Biochemist: What are the two proteins, and how does the starting design sit?

Structural biologist: The target is a DUF4258 domain-containing protein: MTELRYHMEPVMDLSDSVYYRNYRLTRHSIERYIERIGSDLGNMIADLDSSWLFDARNKRAARKVSASVYKSEQSGGWALTNGNAVFIVMPENKRHVIVTTLLMEGFK

The binder is a nanobody, numbered sequentially along its chain: EVQLVESGGGLVQAGGSLRLSCVASGIGANIYAAAWYRQPPGNERDWVATIQGDNINYADSVKGRFTVSRDNAKNTLYLQMNSLEPEDTATYYCWDLQRRIWGQGTLVTVSS

Co-folded model of the target and the binder:
């Protein structure tokens, strides 16, 4: 029986990706979170834990954010948000990949 | 607590058809956004399709052969699989995008 890879605690690999639960947080997504949200990896994990599925009808989202989510959705992906950070998620082998992080209302 | 249960797997000959179900059960159960994945024996889990509201996207390998649909009254997601090939042999899983939970999987075996 093949088990899904699942990490109760964040684990960093040699490429600086972080594996957490069913997700792989790419180096790029972490860098964008730090840059755009202005926080750290620990808070990124907490924000991911408290996130919900991005609603395409969200009127608060900047045009660039909505366009990025739409592009992800056209390739089978989705987005998660806590109302401030927006995590773009793409399906991949064995886990879901957070490929970038956006700020809901755009650049501040 | 909501749980997902896949069913409808079995043994089918190449060229055949099979319909899988993923039922959400529990208090407040519903399926708005979900994905189908499959894991061939001894291989990695592959994405098959995603449904978010009325938006449905498929992996290239299954386009035109597989169709996802949803019955909101029954909290059920369906995967209609037509023109099945031996390469479609896998355990099929559903994933709830909102709740971030997997079902237990249902085995599909396509014989030549």
């Amino acid at each position: 029986m093949t088990e899904l890879r699942y990490h109760m605690e964040p684990v960093m690999d040699l490429s600086d990706s972080v594996y957490y639960r069913n997700y792989r947080l790419t180096r790029h997504s972490i860098e964008r979170y730090i840059e755009r949200i202005g926080s750290d990896l620990g808070n990124m994990i907490a924000d991911l834990d408290s996130s919900w599925l991005f609603d395409a009808r969200n009127k608060r989202a900047a045009r660039k954010v909505s366009a990025s989510v739409y592009k992800s959705e056209q390739s089978g992906g989705w987005a998660l948000t806590n109302g401030n950070a927006v995590f773009i998620v793409m399906p991949e082998n064995k886990r879901h990949v957070i490929v970038t992080t956006l700020l809901m209302e755009g650049f501040k | 607590e909501v749980q997902l249960v896949e069913s409808g797997g079995g043994l089918v000959q190449a060229g055949g058809s099979l319909r899988l179900s993923c039922v959400a059960s529990g208090i407040g159960a519903n399926i708005y956004a979900a994905a189908w994945y499959r894991q061939p024996p001894g291989n990695e889990r592959d994405w098959v399709a995603t449904i978010q509201g009325d938006n449905i996207n498929y992996a290239d390998s299954v386009k035109g052969r597989f169709t996802v649909s949803r019955d909101n009254a029954k909290n059920t997601l369906y995967l209609q699989m037509n023109s099945l090939e031996p390469e479609d042999t896998a355990t099929y899983y559903c994933w709830d995008l909102q709740r971030r939970i997997w079902g237990q999987g249902t085995l599909v075996t396509v014989s030549s």

All structures and outcomes here are computational estimates, and none has been measured. In CDR3, the binder's Leu97 rests against target Leu53 and Trp78, while its Arg100 reaches target Tyr23, Leu48, Ser51 and Leu80. CDR2 hydrogen-bonds to the target backbone at Gln74, Gly76 and Gly77. The framework takes part too: Tyr37 bonds to target His96, Trp47 covers target Gly76 and Pro91, and Glu44 forms a salt bridge with target Lys94.

Biochemist: What happens with Asn57Arg/Gln98Ser in the binder?

Structural biologist: That candidate is about level with the parent sequence by the score, and is not kept. In CDR2, Arg57 retains asparagine's bond to the target's Gln74 backbone and adds contact with Gly76. In CDR3, Ser98 only grazes the target, as glutamine does. Binder Glu44 loses target Asn93.

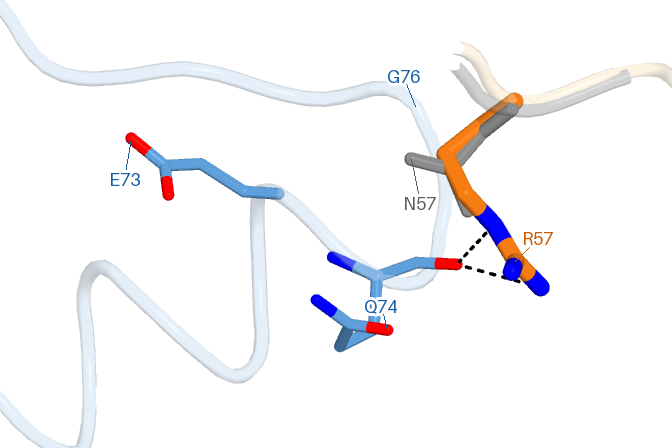
Asn57Arg near target Glu73, Gln74 and Gly76, with the old side chain gray, the new one orange and target residues blue. The close-ups each come from a single predicted structure, whose polar contacts are dashed; a bond that most other predictions lack is treated as absent in the text.

Biochemist: And Ala33Glu/Leu97Pro?

Structural biologist: It is far inferior by the score, with no reliable binding pose. Proline may distort CDR3 where leucine meets target Leu53 and Trp78, while Glu33 in CDR1 would put a charge beside that same Leu53. Either could be responsible.

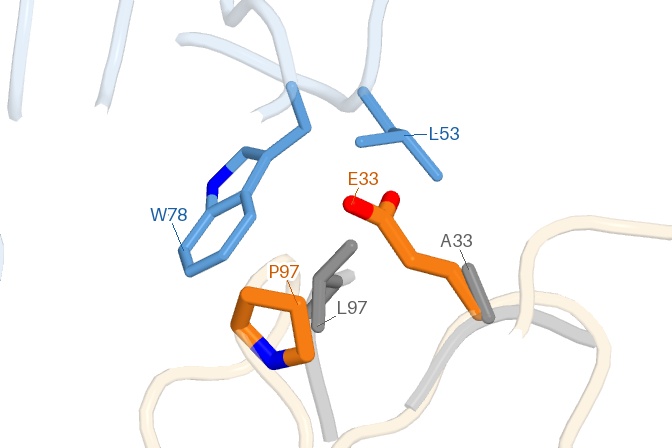
Leu97Pro and Ala33Glu laid onto the earlier pose, beside target Leu53 and Trp78.

Biochemist: How does Tyr32Phe/Arg100Leu fare?

Structural biologist: By the score it is greatly inferior, and cannot be placed confidently. Binder Tyr32, in CDR1, only brushes target Leu53. Leucine at 100 cannot supply arginine's hydrogen bonds to target Ser51 and the Leu48 backbone, which seems the likelier problem.

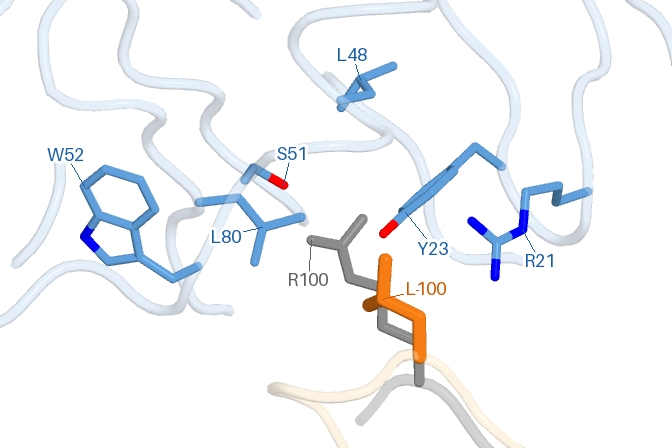
Arg100Leu among target Tyr23, Leu48, Ser51 and Leu80.

Biochemist: What about Tyr32Leu/Asn57Lys?

Structural biologist: The score is essentially unchanged, so the parent sequence stays. Leu32 makes no lasting contact. Lys57 hydrogen-bonds to target Gln74 and touches Gly76, while binder Glu44 loses target Asn93 and its salt bridge to Lys94. That bridge appears dispensable.

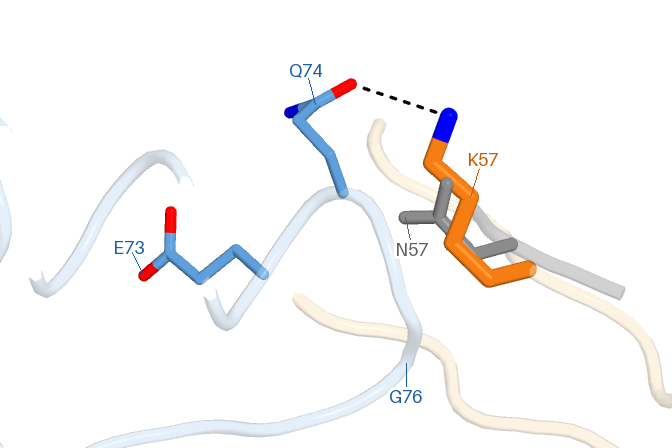
Asn57Lys beside target Glu73, Gln74 and Gly76.

Biochemist: Then Thr50Pro/Arg100Lys?

Structural biologist: This candidate is far inferior by the score, and its placement is uncertain. Proline lacks the hydroxyl that suits Thr50, in CDR2, to bonding with the target's Gly76 backbone. Lysine keeps the charge at 100 but lacks arginine's broad bonding head. The two effects cannot be separated.

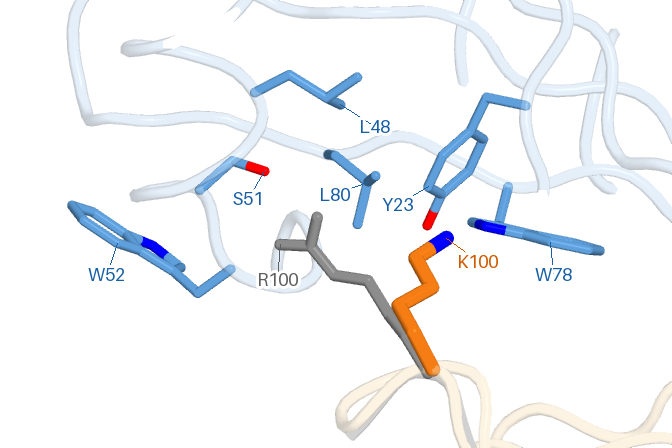
Arg100Lys laid onto the earlier pose, near target Tyr23, Leu48, Ser51 and Leu80.

Biochemist: What does Ala33Ser/Arg100Gln do?

Structural biologist: It is superior by the score and becomes the parent sequence. Ser33, like alanine, just grazes target Leu53. Gln100 gives up the bond to target Leu48, keeps those to Ser51, stays against Leu80 and now hydrogen-bonds to Tyr23. An amide both donates and accepts bonds, which may suit these hydroxyls, and a positive charge is evidently unnecessary. Ser33 could still share the credit.

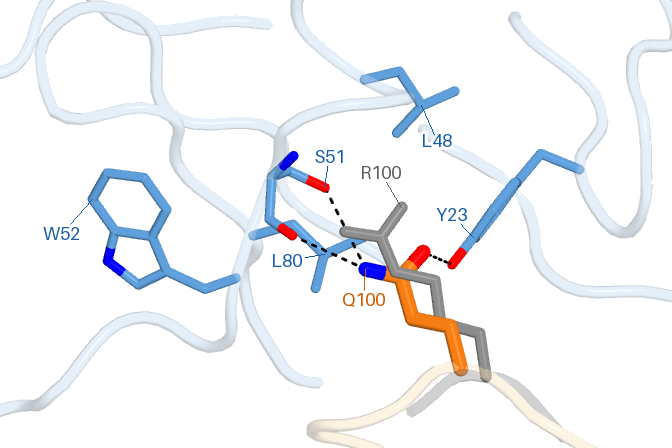
Arg100Gln among target Tyr23, Leu48, Ser51 and Leu80.

Biochemist: How about Gln52His/Gln98Asn?

Structural biologist: The score rates it superior, and both edits carry forward. In CDR2, Gln52 touches target Glu73 and bonds to the Gly77 backbone; His52 instead bonds to Glu73 and lays its ring against Leu53 and Trp78. Asn98 turns a glancing contact into packing and a backbone hydrogen bond with target Leu53. Both plausibly help by pairing a polar bond with cover for the hydrophobic patch. Binder Asn55 also gains a bond to target Gln74.

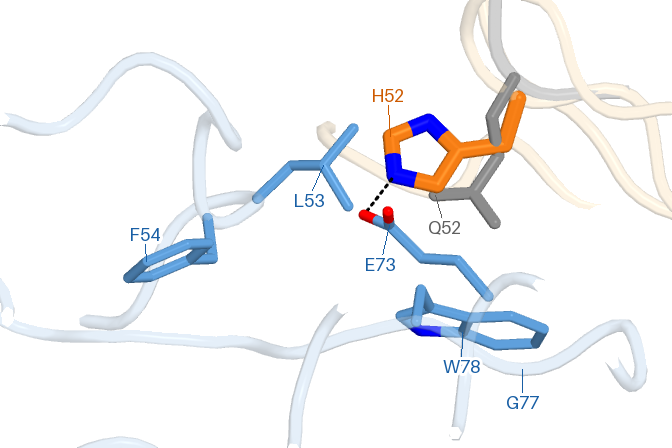
Gln52His beside target Leu53, Glu73, Gly77 and Trp78.

Biochemist: And Asn57Tyr/Leu97Ile?

Structural biologist: Far inferior by the score, with no dependable pose. Tyrosine brings a rigid ring where Asn57 lies against target Ser75 and Gly76. Isoleucine branches closer to the backbone than leucine and may fit target Leu53 and Trp78 less well.

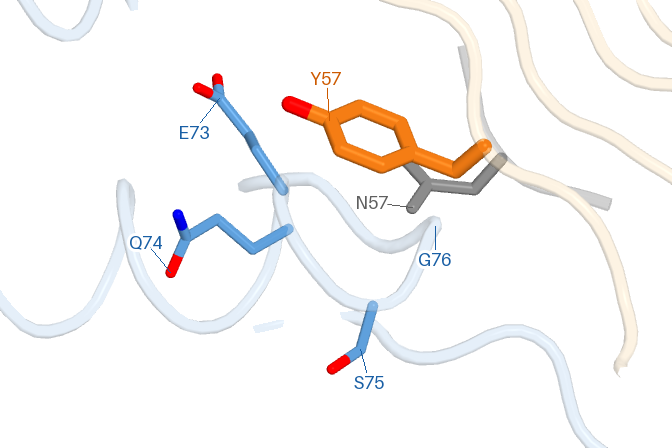
Asn57Tyr near target Glu73, Gln74, Ser75 and Gly76.

Biochemist: What comes of Ser33Thr/Leu97Ala?

Structural biologist: The candidate is greatly inferior by the score, and no convincing complex emerges. Alanine removes most of the side chain covering target Leu53 and Trp78, a likely cost, though threonine's extra methyl near Leu53 may also matter.

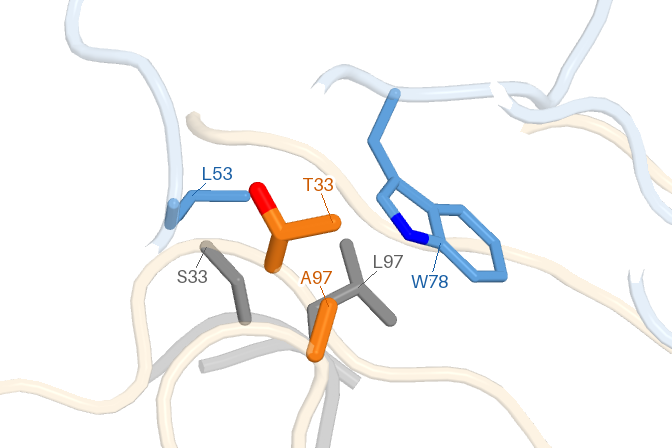
Leu97Ala and Ser33Thr beside target Leu53 and Trp78.

Biochemist: And Ser33Leu/Thr50Ile?

Structural biologist: By the score it is far inferior, without a trustworthy pose. Thr50 bonds to the target's Gly76 backbone and touches Trp78. Both edits replace a small hydroxyl side chain with larger hydrocarbon, so crowding or the missing bond could explain it.

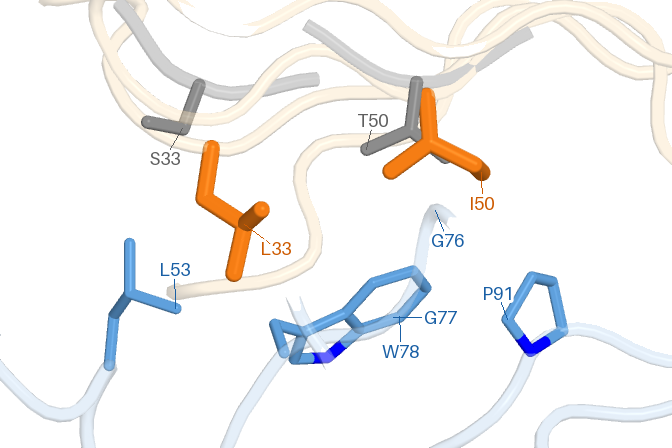
Thr50Ile and Ser33Leu laid onto the earlier pose, near target Leu53, Gly76 and Trp78.

Biochemist: Where does Tyr32Asn/Asn57Arg land?

Structural biologist: It is superior by the score and takes over as the parent sequence. Neither residue at 32 holds a steady contact. Asn57 simply rests against target Ser75 and Gly76, whereas Arg57 bonds to the Ser75 backbone and stretches across Gly76 and Pro91. The binder shifts: its Tyr37 gains hydrogen bonds and packing with target Asn22, while its Thr50 loses the Gly76 bond and its Glu44 and Arg45 lose contacts with target Lys94. The earlier candidate with Arg57 is only level, so any benefit seems to depend on the accompanying residues.

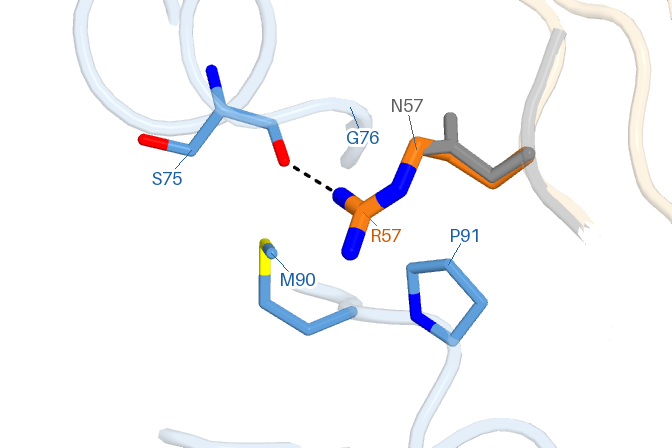
Asn57Arg near target Ser75, Gly76 and Pro91, with the old binder laid onto the new pose.

Biochemist: What about Ser33Ala/Asn98Ser?

Structural biologist: That is far inferior by the score. Ala33 still brushes target Leu53, but Ser98 loses asparagine's packing and backbone bond there. Binder His52 also loses its bond to target Glu73, and Tyr37 its bond to the target's Asn22 backbone. Serine may be too short; in the earlier Ser98 candidate, there is no such bond at 98 to lose.

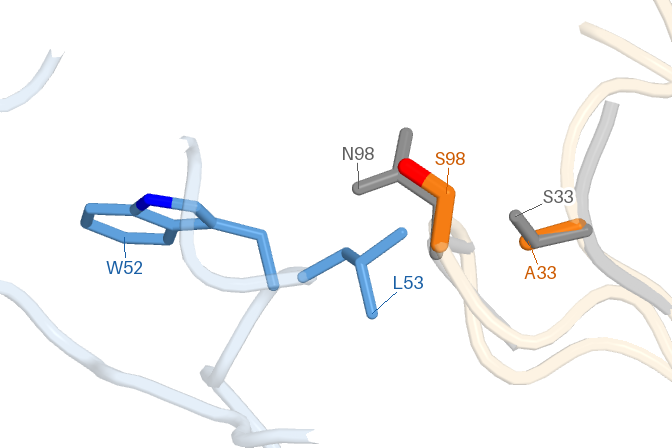
Asn98Ser and Ser33Ala near target Trp52 and Leu53.

Biochemist: How does Arg57Pro/Leu97Ile compare?

Structural biologist: The score marks it as greatly inferior. Ile97 still meets target Leu53 and Trp78. Pro57 touches target Ser75 and Gly76, but cannot donate a hydrogen bond and misses Pro91. The pose moves, parting binder Tyr37 from target Asn22, and a regained salt bridge from binder Glu44 to target Lys94 does not compensate.

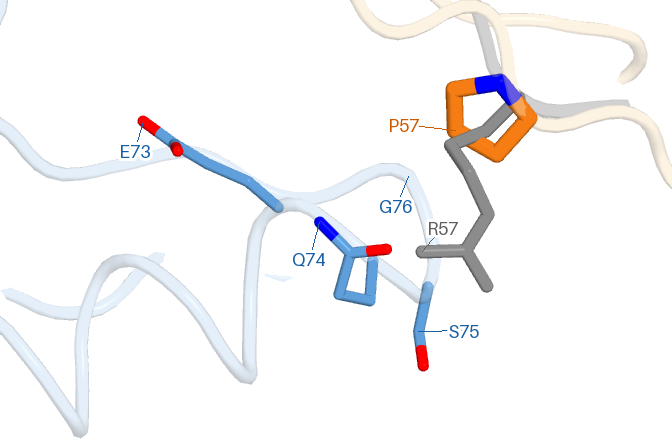
Arg57Pro near target Gln74, Ser75 and Gly76, with the old binder laid onto the new pose.

Biochemist: And Ser33Asp/Leu97Met?

Structural biologist: It yields a far inferior score and no credible pose. Methionine is hydrophobic, but longer and more flexible than the leucine against target Leu53 and Trp78. Aspartate would bring a charge to the edge of that patch. The blame could lie with either.

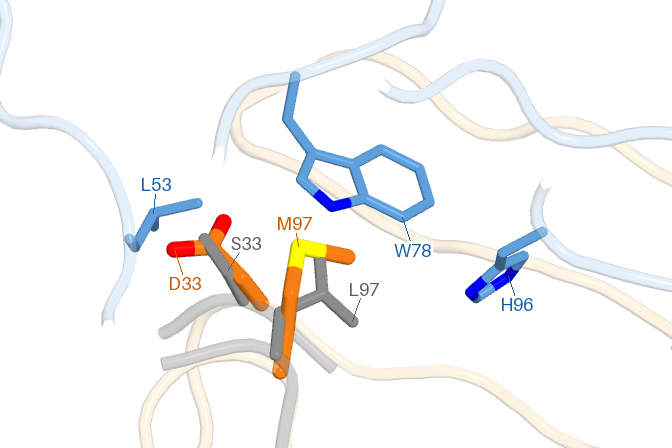
Leu97Met and Ser33Asp near target Leu53, Trp78 and His96.

Biochemist: What happens with Asn55Arg/Asn98Tyr?

Structural biologist: This candidate is far inferior by the score. In CDR2, Arg55 trades a bond to the target's Glu73 backbone for a salt bridge with its side chain. Tyr98 touches target Leu53 without asparagine's bond. The binder shifts and its Tyr37 leaves target Asn22. An exposed salt bridge may be poor payment for those bonds.

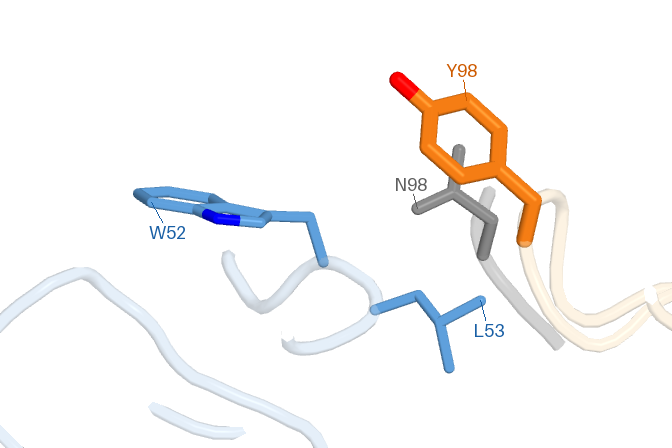
Asn98Tyr beside target Trp52 and Leu53.

Biochemist: And Ala35Val/Arg57Pro?

Structural biologist: By the score, greatly inferior. In CDR1, Ala35 only skims target His96, while Val35 presses against Trp78. Pro57 lies along target Gln74 to Gly76 without arginine's bond, and binder Tyr37 again leaves target Asn22 as the pose moves. Seeing this with both Pro57 candidates suggests that arginine helps set the binder's orientation.

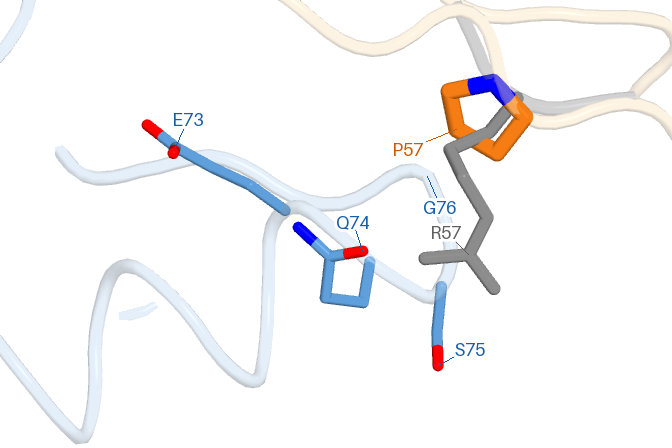
Arg57Pro along target Gln74, Ser75 and Gly76, with the old binder laid onto the new pose.

Biochemist: What of Arg57His/Asn98Ser?

Structural biologist: It comes out far inferior by the score. His57 bonds to the target backbone at Glu73 and Gln74 instead of Ser75, and no longer reaches Pro91. Ser98 touches target Leu53 without bonding. The pose shifts, and binder Tyr37 loses target Asn22. Where the bonds form may matter more than simply having them.

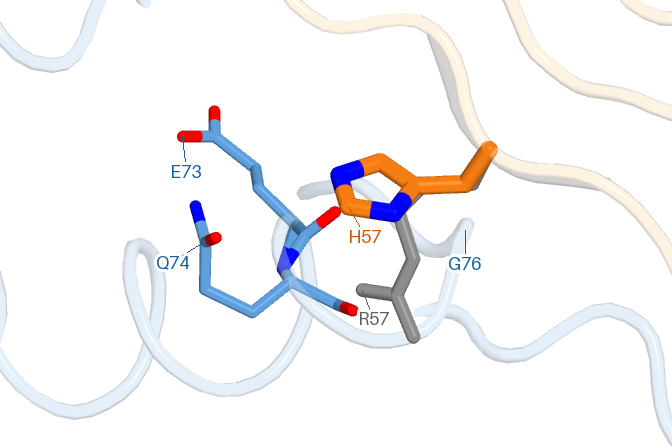
Arg57His near target Glu73, Gln74 and Gly76, with the old binder laid onto the new pose.

Biochemist: How does Thr50Asp/Trp95Asp fare?

Structural biologist: The score is far inferior, and the binder finds no reliable position. In the parent sequence, Thr50 touches target Trp78 and bonds to His96, while Trp95 in CDR3 spreads across target Arg21, Asn22 and Tyr23. Losing that broad ring and placing two carboxylates in the interface is probably costly, even with an arginine nearby.

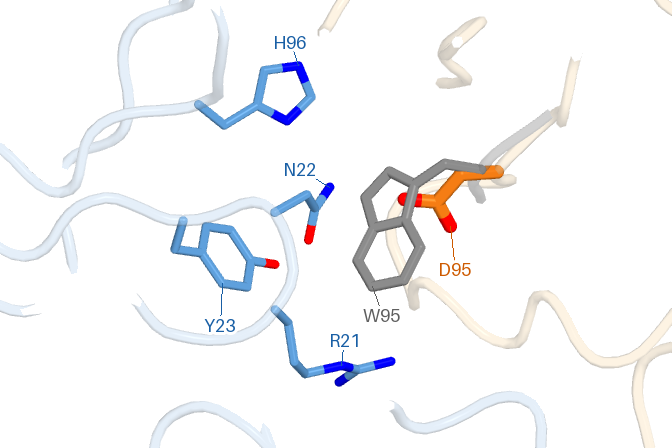
Trp95Asp laid onto the earlier pose, near target Arg21, Asn22, Tyr23 and His96.

Biochemist: Which design is best overall?

Structural biologist: The one carrying Tyr32Asn/Ala33Ser/Gln52His/Asn57Arg/Gln98Asn/Arg100Gln. It is far superior to the start by the score, with a confidently predicted interface: EVQLVESGGGLVQAGGSLRLSCVASGIGANINSAAWYRQPPGNERDWVATIHGDNIRYADSVKGRFTVSRDNAKNTLYLQMNSLEPEDTATYYCWDLNRQIWGQGTLVTVSS

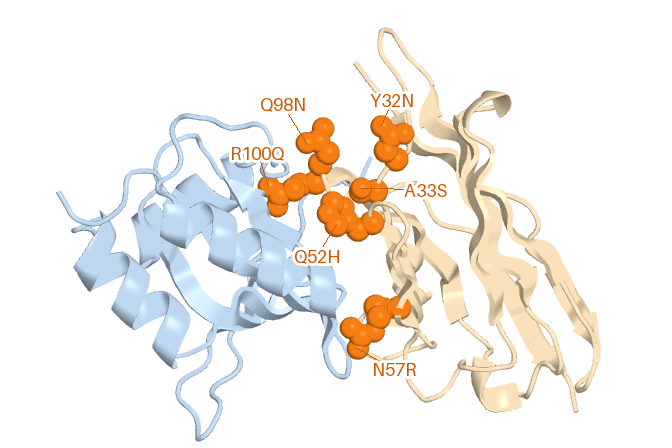
The whole final complex, with the target pale blue, the binder pale orange and the side chains that differ from the start as orange spheres.

Biochemist: So what does this target want from a binder?

Structural biologist: The predictions favor a covered hydrophobic patch ringed by well-placed hydrogen bonds. For target Leu53 and Trp78, that means leucine at binder position 97, with His52 adding a ring and a bond to target Glu73. Amides suit the rim: binder Asn98 for the target's Leu53 backbone, Asn55 for its Glu73 backbone, and Gln100 for its Tyr23, Ser51 and Leu48. In this setting, binder position 57 favors a long hydrogen-bond donor, arginine, reaching target Ser75 and Pro91.

The binder's aromatics carry much of the rest: Trp95 against target Arg21 to Tyr23, Tyr37 bonding to target Asn22 and His96, Trp47 against target Pro91 and Lys94 to His96, and Trp102 against target Leu4, Tyr6 and Asn22. Binder Glu44 and Asp46 add salt bridges to target Arg95 and Lys94, respectively.

The predictions also favor keeping binder Ser33 and Thr50 small and uncharged, while position 32 seems more tolerant. They argue against replacing Leu97 or Trp95, putting proline at 50 or 57, and giving up Asn98's backbone bond. Every candidate pairs two edits, so each of these preferences remains an inference.